# Shaping a helical minibinder against a helix-turn-helix protein

The starting design was a helical minibinder of 92 residues, and the model could not seat it on the target with any confidence. The target was a helix-turn-helix DNA binding domain protein from an unclassified Caudoviricetes phage.

Target sequence: MKDTEKFVYRYLLKLAAPMKVSKYDTNCMALAAQFVAAFPGYAPDFADLLNTRTRLRIVLVKLAERGIIRSHWTRGYGAVEFWVE

Starting design: SLPLEIVNNFIENMKILKDFFGKKDNHKKIIEALEKVYGETLKEMLKVLEEAKGKGGISEEEAEEKLEKLWERSLDELVEAFKKIKEELEKQ

This is the structural model for those sequences.
């Protein structure tokens, strides 16, 4: 796995519940903040943080597509839950 | 309801950003910008929620659209404010 994918996988392992990600997403912002802190080559600009959040959301989707993590689409909220089995 | 969830997530997003930037040196101006933009935007969002409660008010779908626009505007305002603060810090 790539370094970003390993980071996301370890982050999910630390959560007590499935990670809920929506259009108005707080959990992916928290993930992005921790990622930027762990990889100091990312200069912390607000635009860079938003871009990182978008990239990490794509990582979640790709990990789920590969069967490495689980996902569930929640109708009525426009949200996806992600977790490690 | 979705409009209420949007407002609650907006508040939680502010808390995440304040915690993240509050741990960095020389970021008092960034925290002030977050508090100003989120505070002003939240006042407008609460008015939208109130409009959605009345029978003569707006629908939940209309409230959602207004809240989305307010949230998007707040992000644009923050990007500009952070850019200005970053430029000022780099001059020093």
């Amino acid at each position: 796995m790539k370094d970003t994918e390993k980071f996301v996988y370890r982050y999910l392992l630390k959560l007590a519940a499935p990670m809920k990600v929506s259009k108005y997403d707080t959990n992916c912002m928290a993930l992005a903040a921790q990622f930027v802190a762990a990889f100091p080559g990312y200069a912390p600009d607000f635009a860079d943080l938003l871009n990182t959040r978008t990239r990490l959301r794509i990582v979640l989707v790709k990990l789920a597509e590969r069967g490495i993590i689980r996902s569930h689409w929640t109708r009525g909220y426009g949200a996806v839950e992600f977790w490690v089995e | 309801s979705l409009p209420l969830e949007i407002v609650n997530n907006f508040i939680e997003n502010m808390k995440i950003l304040k915690d993240f930037f509050g741990k960095k040196d020389n970021h008092k101006k960034i925290i002030e910008a977050l508090e100003k933009v989120y505070g002003e935007t939240l006042k407008e969002m609460l008015k939208v929620l109130e409009e959605a409660k009345g029978k003569g008010g707006i629908s939940e779908e209309e409230a959602e659209e207004k809240l989305e626009k307010l949230w998007e505007r707040s992000l644009d305002e923050l990007v500009e404010a952070f850019k200005k603060i970053k430029e000022e810090l780099e001059k020093q």

All structures and binding effects described here came from computation, and none was an experimental finding. Each variant was built from the working design, the best so far, and compared with it. Replacements always refer to the binder.

## Binder helices 1 and 3

The first variant combined E5L and E12A in helix 1 with F82Y in helix 3. Without a reliable pose, the old residues had no known partners. Predicted affinity was essentially unchanged, and the placement stayed uncertain. Removing these negative charges while adding a hydroxyl was apparently not enough, and the starting design was retained.

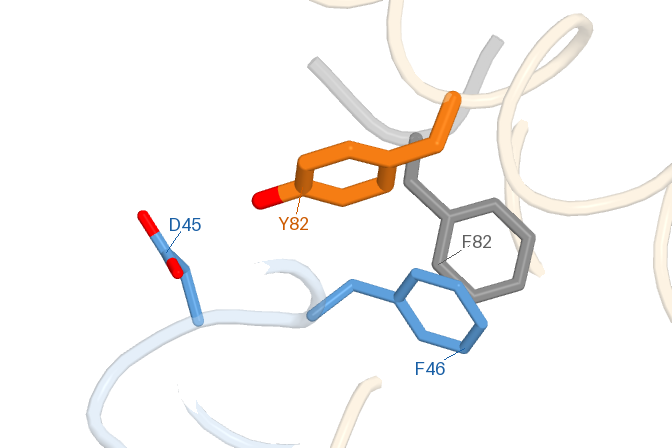
F82Y beside target D45 and F46, with the old side chain gray, the new one orange and target residues blue. Here and below, any dashes link polar atoms that lie close in one sampled model; the text follows the consensus of the predictions, so the two can differ.

Next came L17K and F20I in helix 1 and K24L in the following loop, again without known contacts. This variant was predicted to bind more weakly and remained unplaced. Giving up a leucine and an aromatic ring may have eroded a nonpolar face, though no contacts could confirm that.

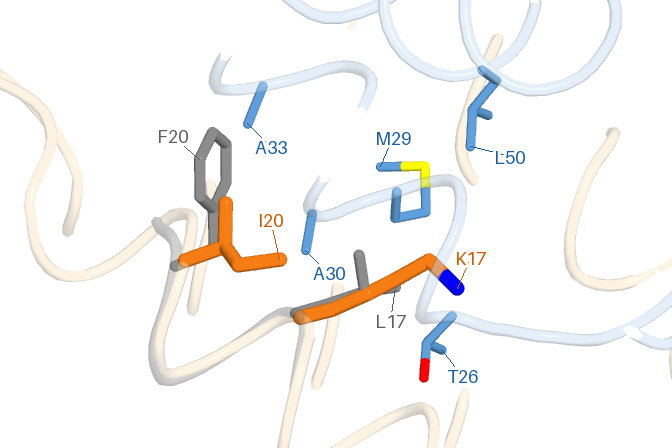
F20I and L17K with target T26, M29, A30, A33 and L50, the old binder laid onto the new pose.

E68M exchanged a helix 3 glutamate, whose partners were unknown, for methionine. Predicted binding stayed about the same. The binder still had no dependable position, so this said little about what the site preferred.

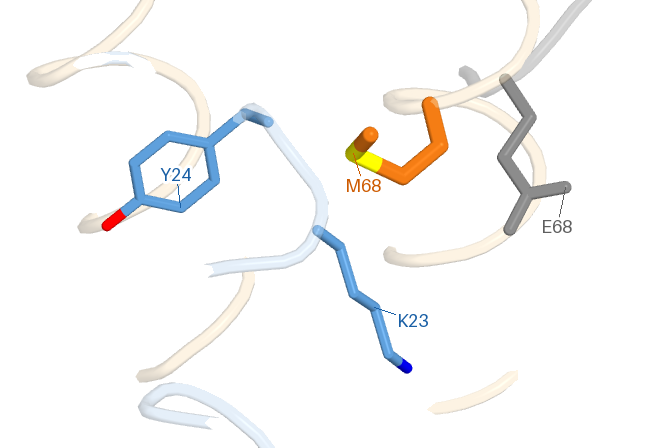
E68M near target K23 and Y24.

N9S, F20D and L75I followed, likewise at residues with no assignable contacts. Together they were predicted to diminish binding, and no clear pose emerged. Putting a small, charged aspartate in place of phenylalanine was one possible cost, but it was not tested alone.

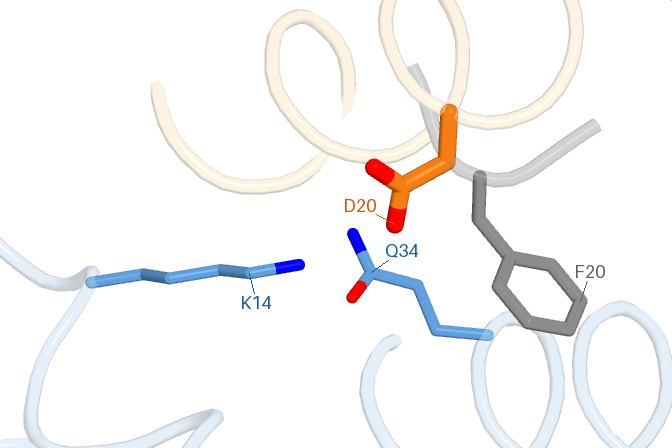
F20D with target K14 and Q34, the old binder laid onto the new pose.

N13D and L75E put acidic side chains on helices 1 and 3, replacing residues with no established partners. Predicted affinity increased greatly, and the binder now took a definite pose. E75 formed a salt bridge with target R53 and packed against target F46 and L50, while D13 grazed target T26 and M29. Glutamate plausibly suited a site where its carbon stem could lie on nonpolar residues and its tip could reach an arginine. The credit belonged to the pair, and this became the working design.

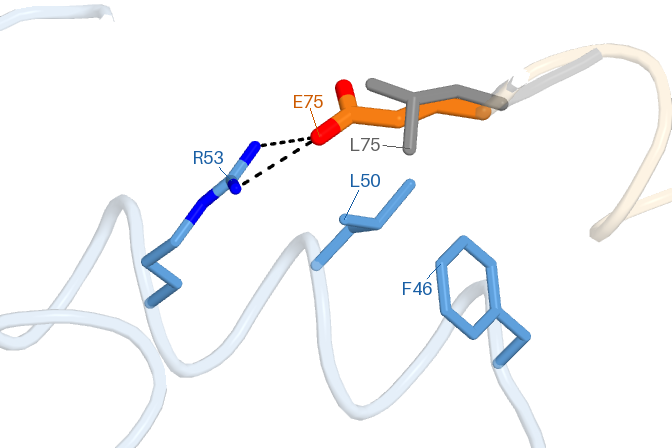
L75E with target F46, L50 and R53.

## The surfaces around target F46 and T26

The next variant carried K47E, E75L and F82M. Binder K47 had no consistent contact, E75 bridged to target R53, and F82 lay against target F46. It was predicted to bind much more weakly, and the pose became uncertain. Leucine could not pair with arginine, making the lost salt bridge a reasonable suspect among the three changes.

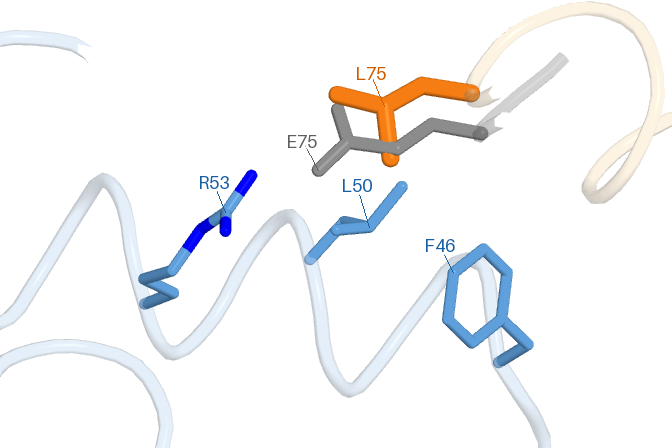
E75L with target F46, L50 and R53.

E12Y, I16V and E75P altered a glutamate that brushed target T26, an isoleucine resting on target T26 and A30, and the partner of target R53. Predicted affinity fell steeply, with no reliable placement. Proline both removes the charge and disrupts a helix, so it may have masked whatever the other replacements did.

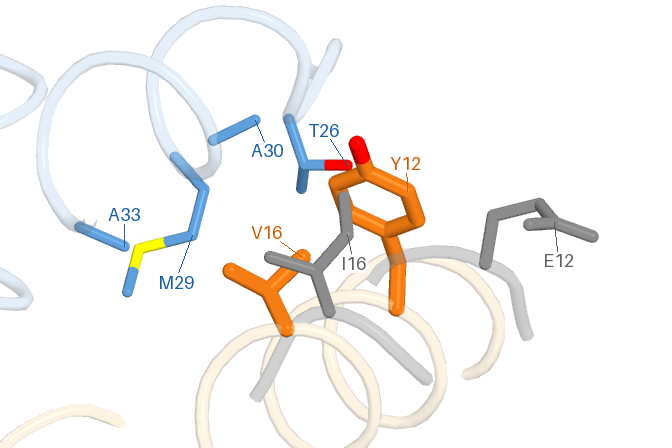
I16V and E12Y with target T26, M29, A30 and A33.

V79A shortened a helix 3 valine that sat against target F46 and A47. This single replacement was predicted to diminish binding sharply, and the model lost confidence in the pose. Alanine generally favors helices, so the likelier explanation was a gap left where valine's methyl groups had covered nonpolar surface.

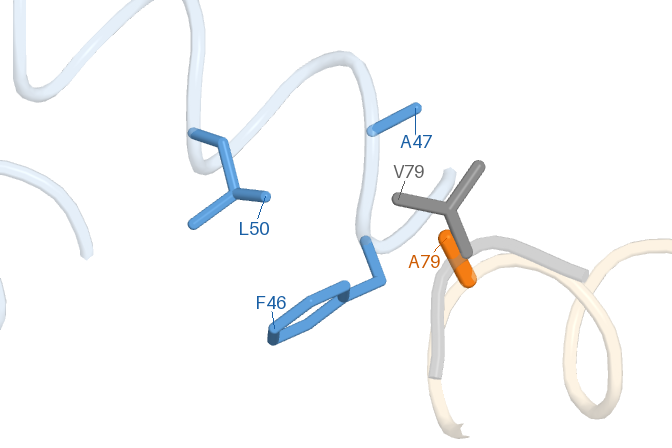
V79A with target F46, A47 and L50.

E5D, E68R and E75D changed glutamates that formed salt bridges with target K20, K23 and R53, respectively. E5 also touched target Y77, and E68 touched target Y24. The variant was predicted to bind far more weakly and had no settled pose. The aspartates kept their charge but had less reach, while arginine could have been repelled by K23. These effects could not be separated.

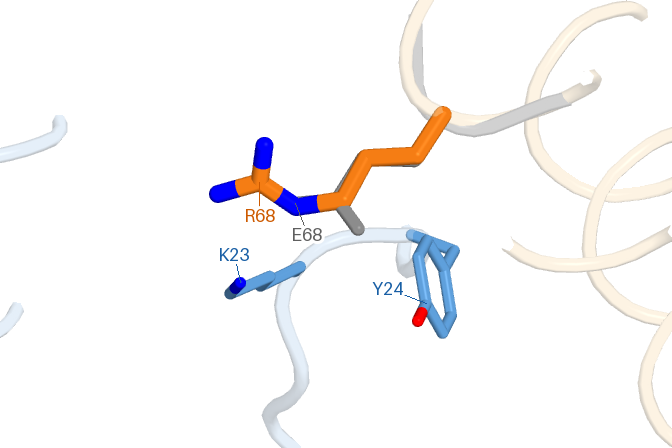
E68R with target K23 and Y24, the variant laid onto the earlier design's pose.

I16M, E68A and F82Y then changed the residues lying against target T26 and A30, K23 and Y24, and F46, respectively. Predicted affinity decreased greatly, and the placement was again unreliable. Alanine offered little to cover Y24, and the longer methionine or the added hydroxyl may have fitted poorly, but none could be singled out.

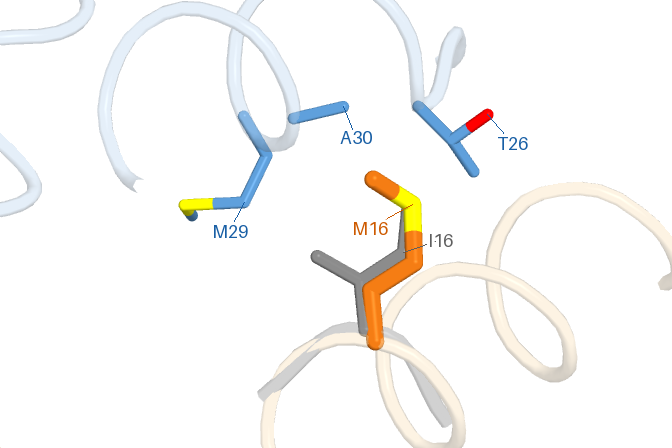
I16M with target T26, M29 and A30, the variant laid onto the earlier design's pose.

F82M was then made alone, replacing the ring that rested on target F46. It was predicted to bind more tightly and was carried forward. M82 still packed on F46, and binder F21 shifted its contact from target L49 to F46, while E75 lost touch with F46. Binder N9 also gained packing on target Y24. Flexible methionine may have let its neighbors settle better around the target's ring. This also suggested that F82M had not caused the earlier loss alongside K47E and E75L.

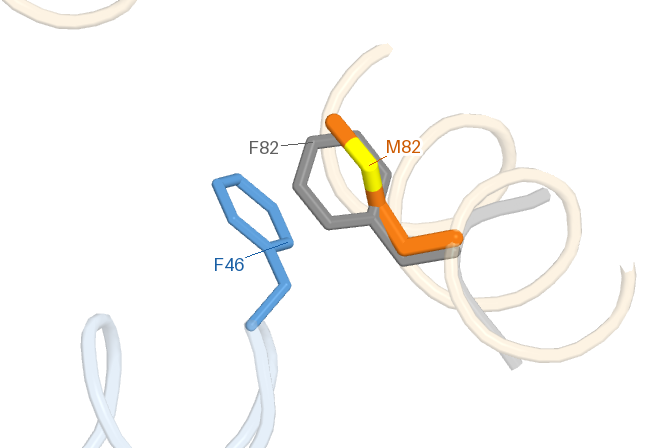
F82M against target F46.

## The target loop around Y24

E12Y, E68Q and M82I came next. E12 rested on target T26 and M82 on target F46, while E68 formed a salt bridge with target K23 and both packed on and hydrogen bonded to target Y24. Predicted affinity hardly moved, so the working design stayed. The new residues kept the packing on T26, Y24 and F46, but Q68 made neither polar link. Binder K86 traded a salt bridge with target D45 for a hydrogen bond to the backbone of target P44. The polar links at position 68 thus seemed dispensable, unless the other changes compensated.

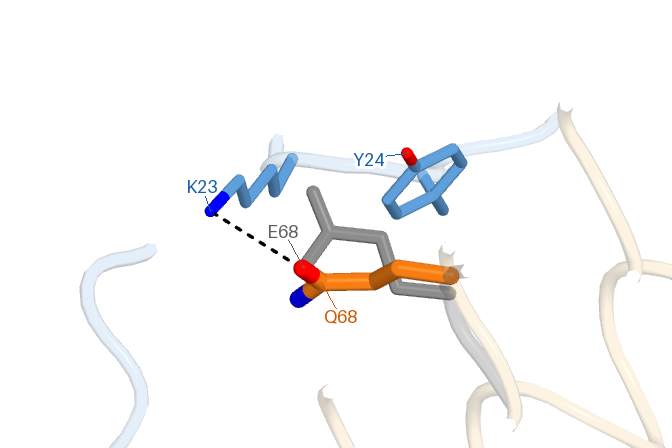
E68Q with target K23 and Y24.

E68D shortened that same partner of target K23 and Y24 while keeping its charge. This was predicted to diminish binding. D68 retained the salt bridge and the packing on Y24 but lost the hydrogen bond. Binder N9 lost its packing and backbone hydrogen bond with Y24, although binder L2 and F21 gained contacts with target Y77 and L49. A shorter side chain probably supported the fit around Y24 less well, and charge alone did not make up for it.

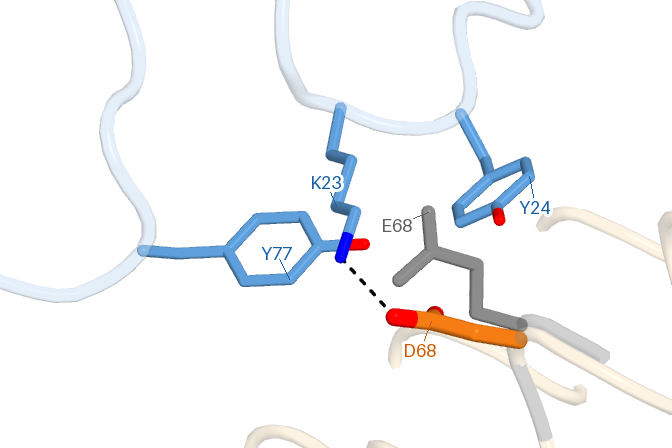
E68D with target K23, Y24 and Y77.

E12K, E64A and E68M removed acidic groups from residues that lay on target T26, skimmed target Y24, and engaged both K23 and Y24, respectively. Predicted affinity increased, and this became the working design. K12 only brushed target T26 and N27, A64 had no lasting contact, and M68 packed on Y24 with no salt bridge. Binder L2 reached Y24, binder W71 left it, and N9 moved its packing from Y24 to target D25. Methionine's long nonpolar chain may have suited the tyrosine ring now that the binder had a pose, although the gain was shared among the replacements.

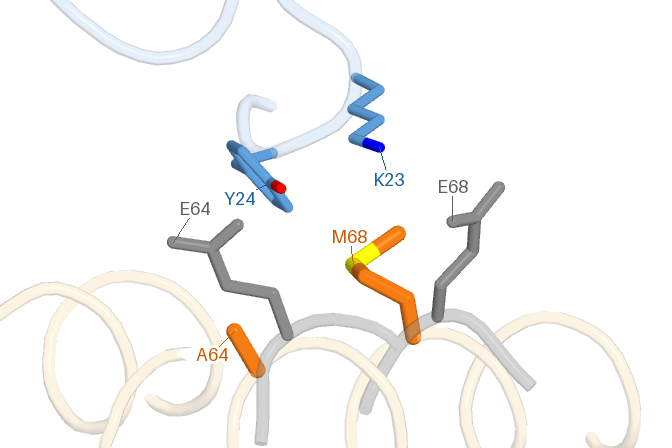
E68M and E64A with target K23 and Y24.

## Helix 1 along the target

L2T, E5Y and I16V all lay in helix 1. L2 had packed on target Y24, E5 had by now only a faint contact with target K20, and I16 had covered target T26, M29 and A30. The variant was predicted to bind more tightly and was adopted. T2 packed on target Y24 and Y77, Y5 spread across those and target D25, and V16 kept M29 and A30. The hydrogen bond from binder N9 moved from the backbone of Y24 to that of T26. A broad aromatic ring plausibly fitted among the target's tyrosines better than glutamate, though Y5 was never tested alone.

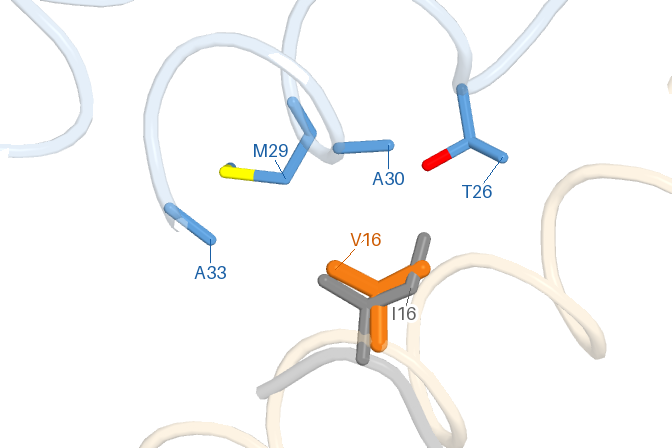
I16V with target T26, M29, A30 and A33.

D13G removed a side chain that by now both packed on and hydrogen bonded to target T26. Predicted affinity decreased greatly, and the replacement was discarded. G13 scarcely reached T26, binder N9 lost its hydrogen bond to that residue's backbone, and Y5 lost contact with target D25. Aspartate had probably helped hold this stretch in register, and glycine may also have loosened the helix.

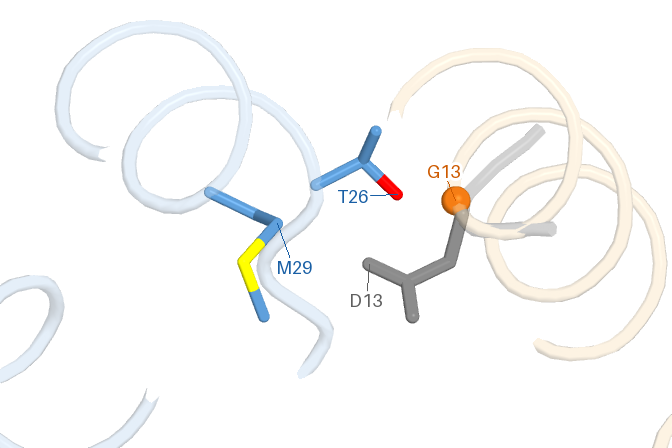
D13G with target T26 and M29.

## The whole interface

The best design carried L2T, E5Y, E12K, N13D, I16V, E64A, E68M, L75E and F82M. It was predicted to bind far more tightly than the start, with a confidently modelled interface.

Final design: STPLYIVNNFIKDMKVLKDFFGKKDNHKKIIEALEKVYGETLKEMLKVLEEAKGKGGISEEEAAEKLMKLWERSEDELVEAMKKIKEELEKQ

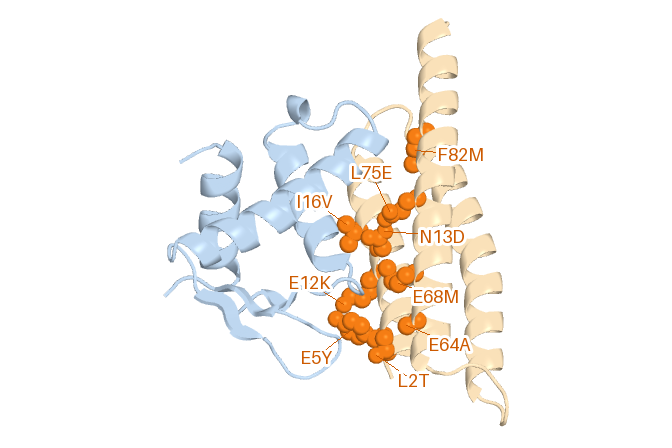
The final complex, with the target pale blue, the binder pale orange and side chains that differ from the start as orange spheres.

The predictions favored nonpolar cover around target F46, supplied by binder L17, F21, L78, V79 and M82. Position 79 needed more bulk than alanine, and position 82 preferred methionine to phenylalanine. Beside this patch, they favored glutamate at 75, long enough to lie on target L50 and pair with R53.

Along helix 1, the favored design had D13 hydrogen bonding to target T26, N9 bonding to that residue's backbone, and nonpolar V16 and F20 covering target M29, A30, A33 and V36. Around target Y24 and Y77, packing by T2, Y5, I6 and M68 served without the earlier salt bridges to target K20 and K23.

The clearest things to avoid, by these predictions, were glycine at 13, alanine at 79 and aspartate at 68. Replacing E75 or disturbing L17 and F20 also looked unfavorable, though those changes were only ever tested in combination.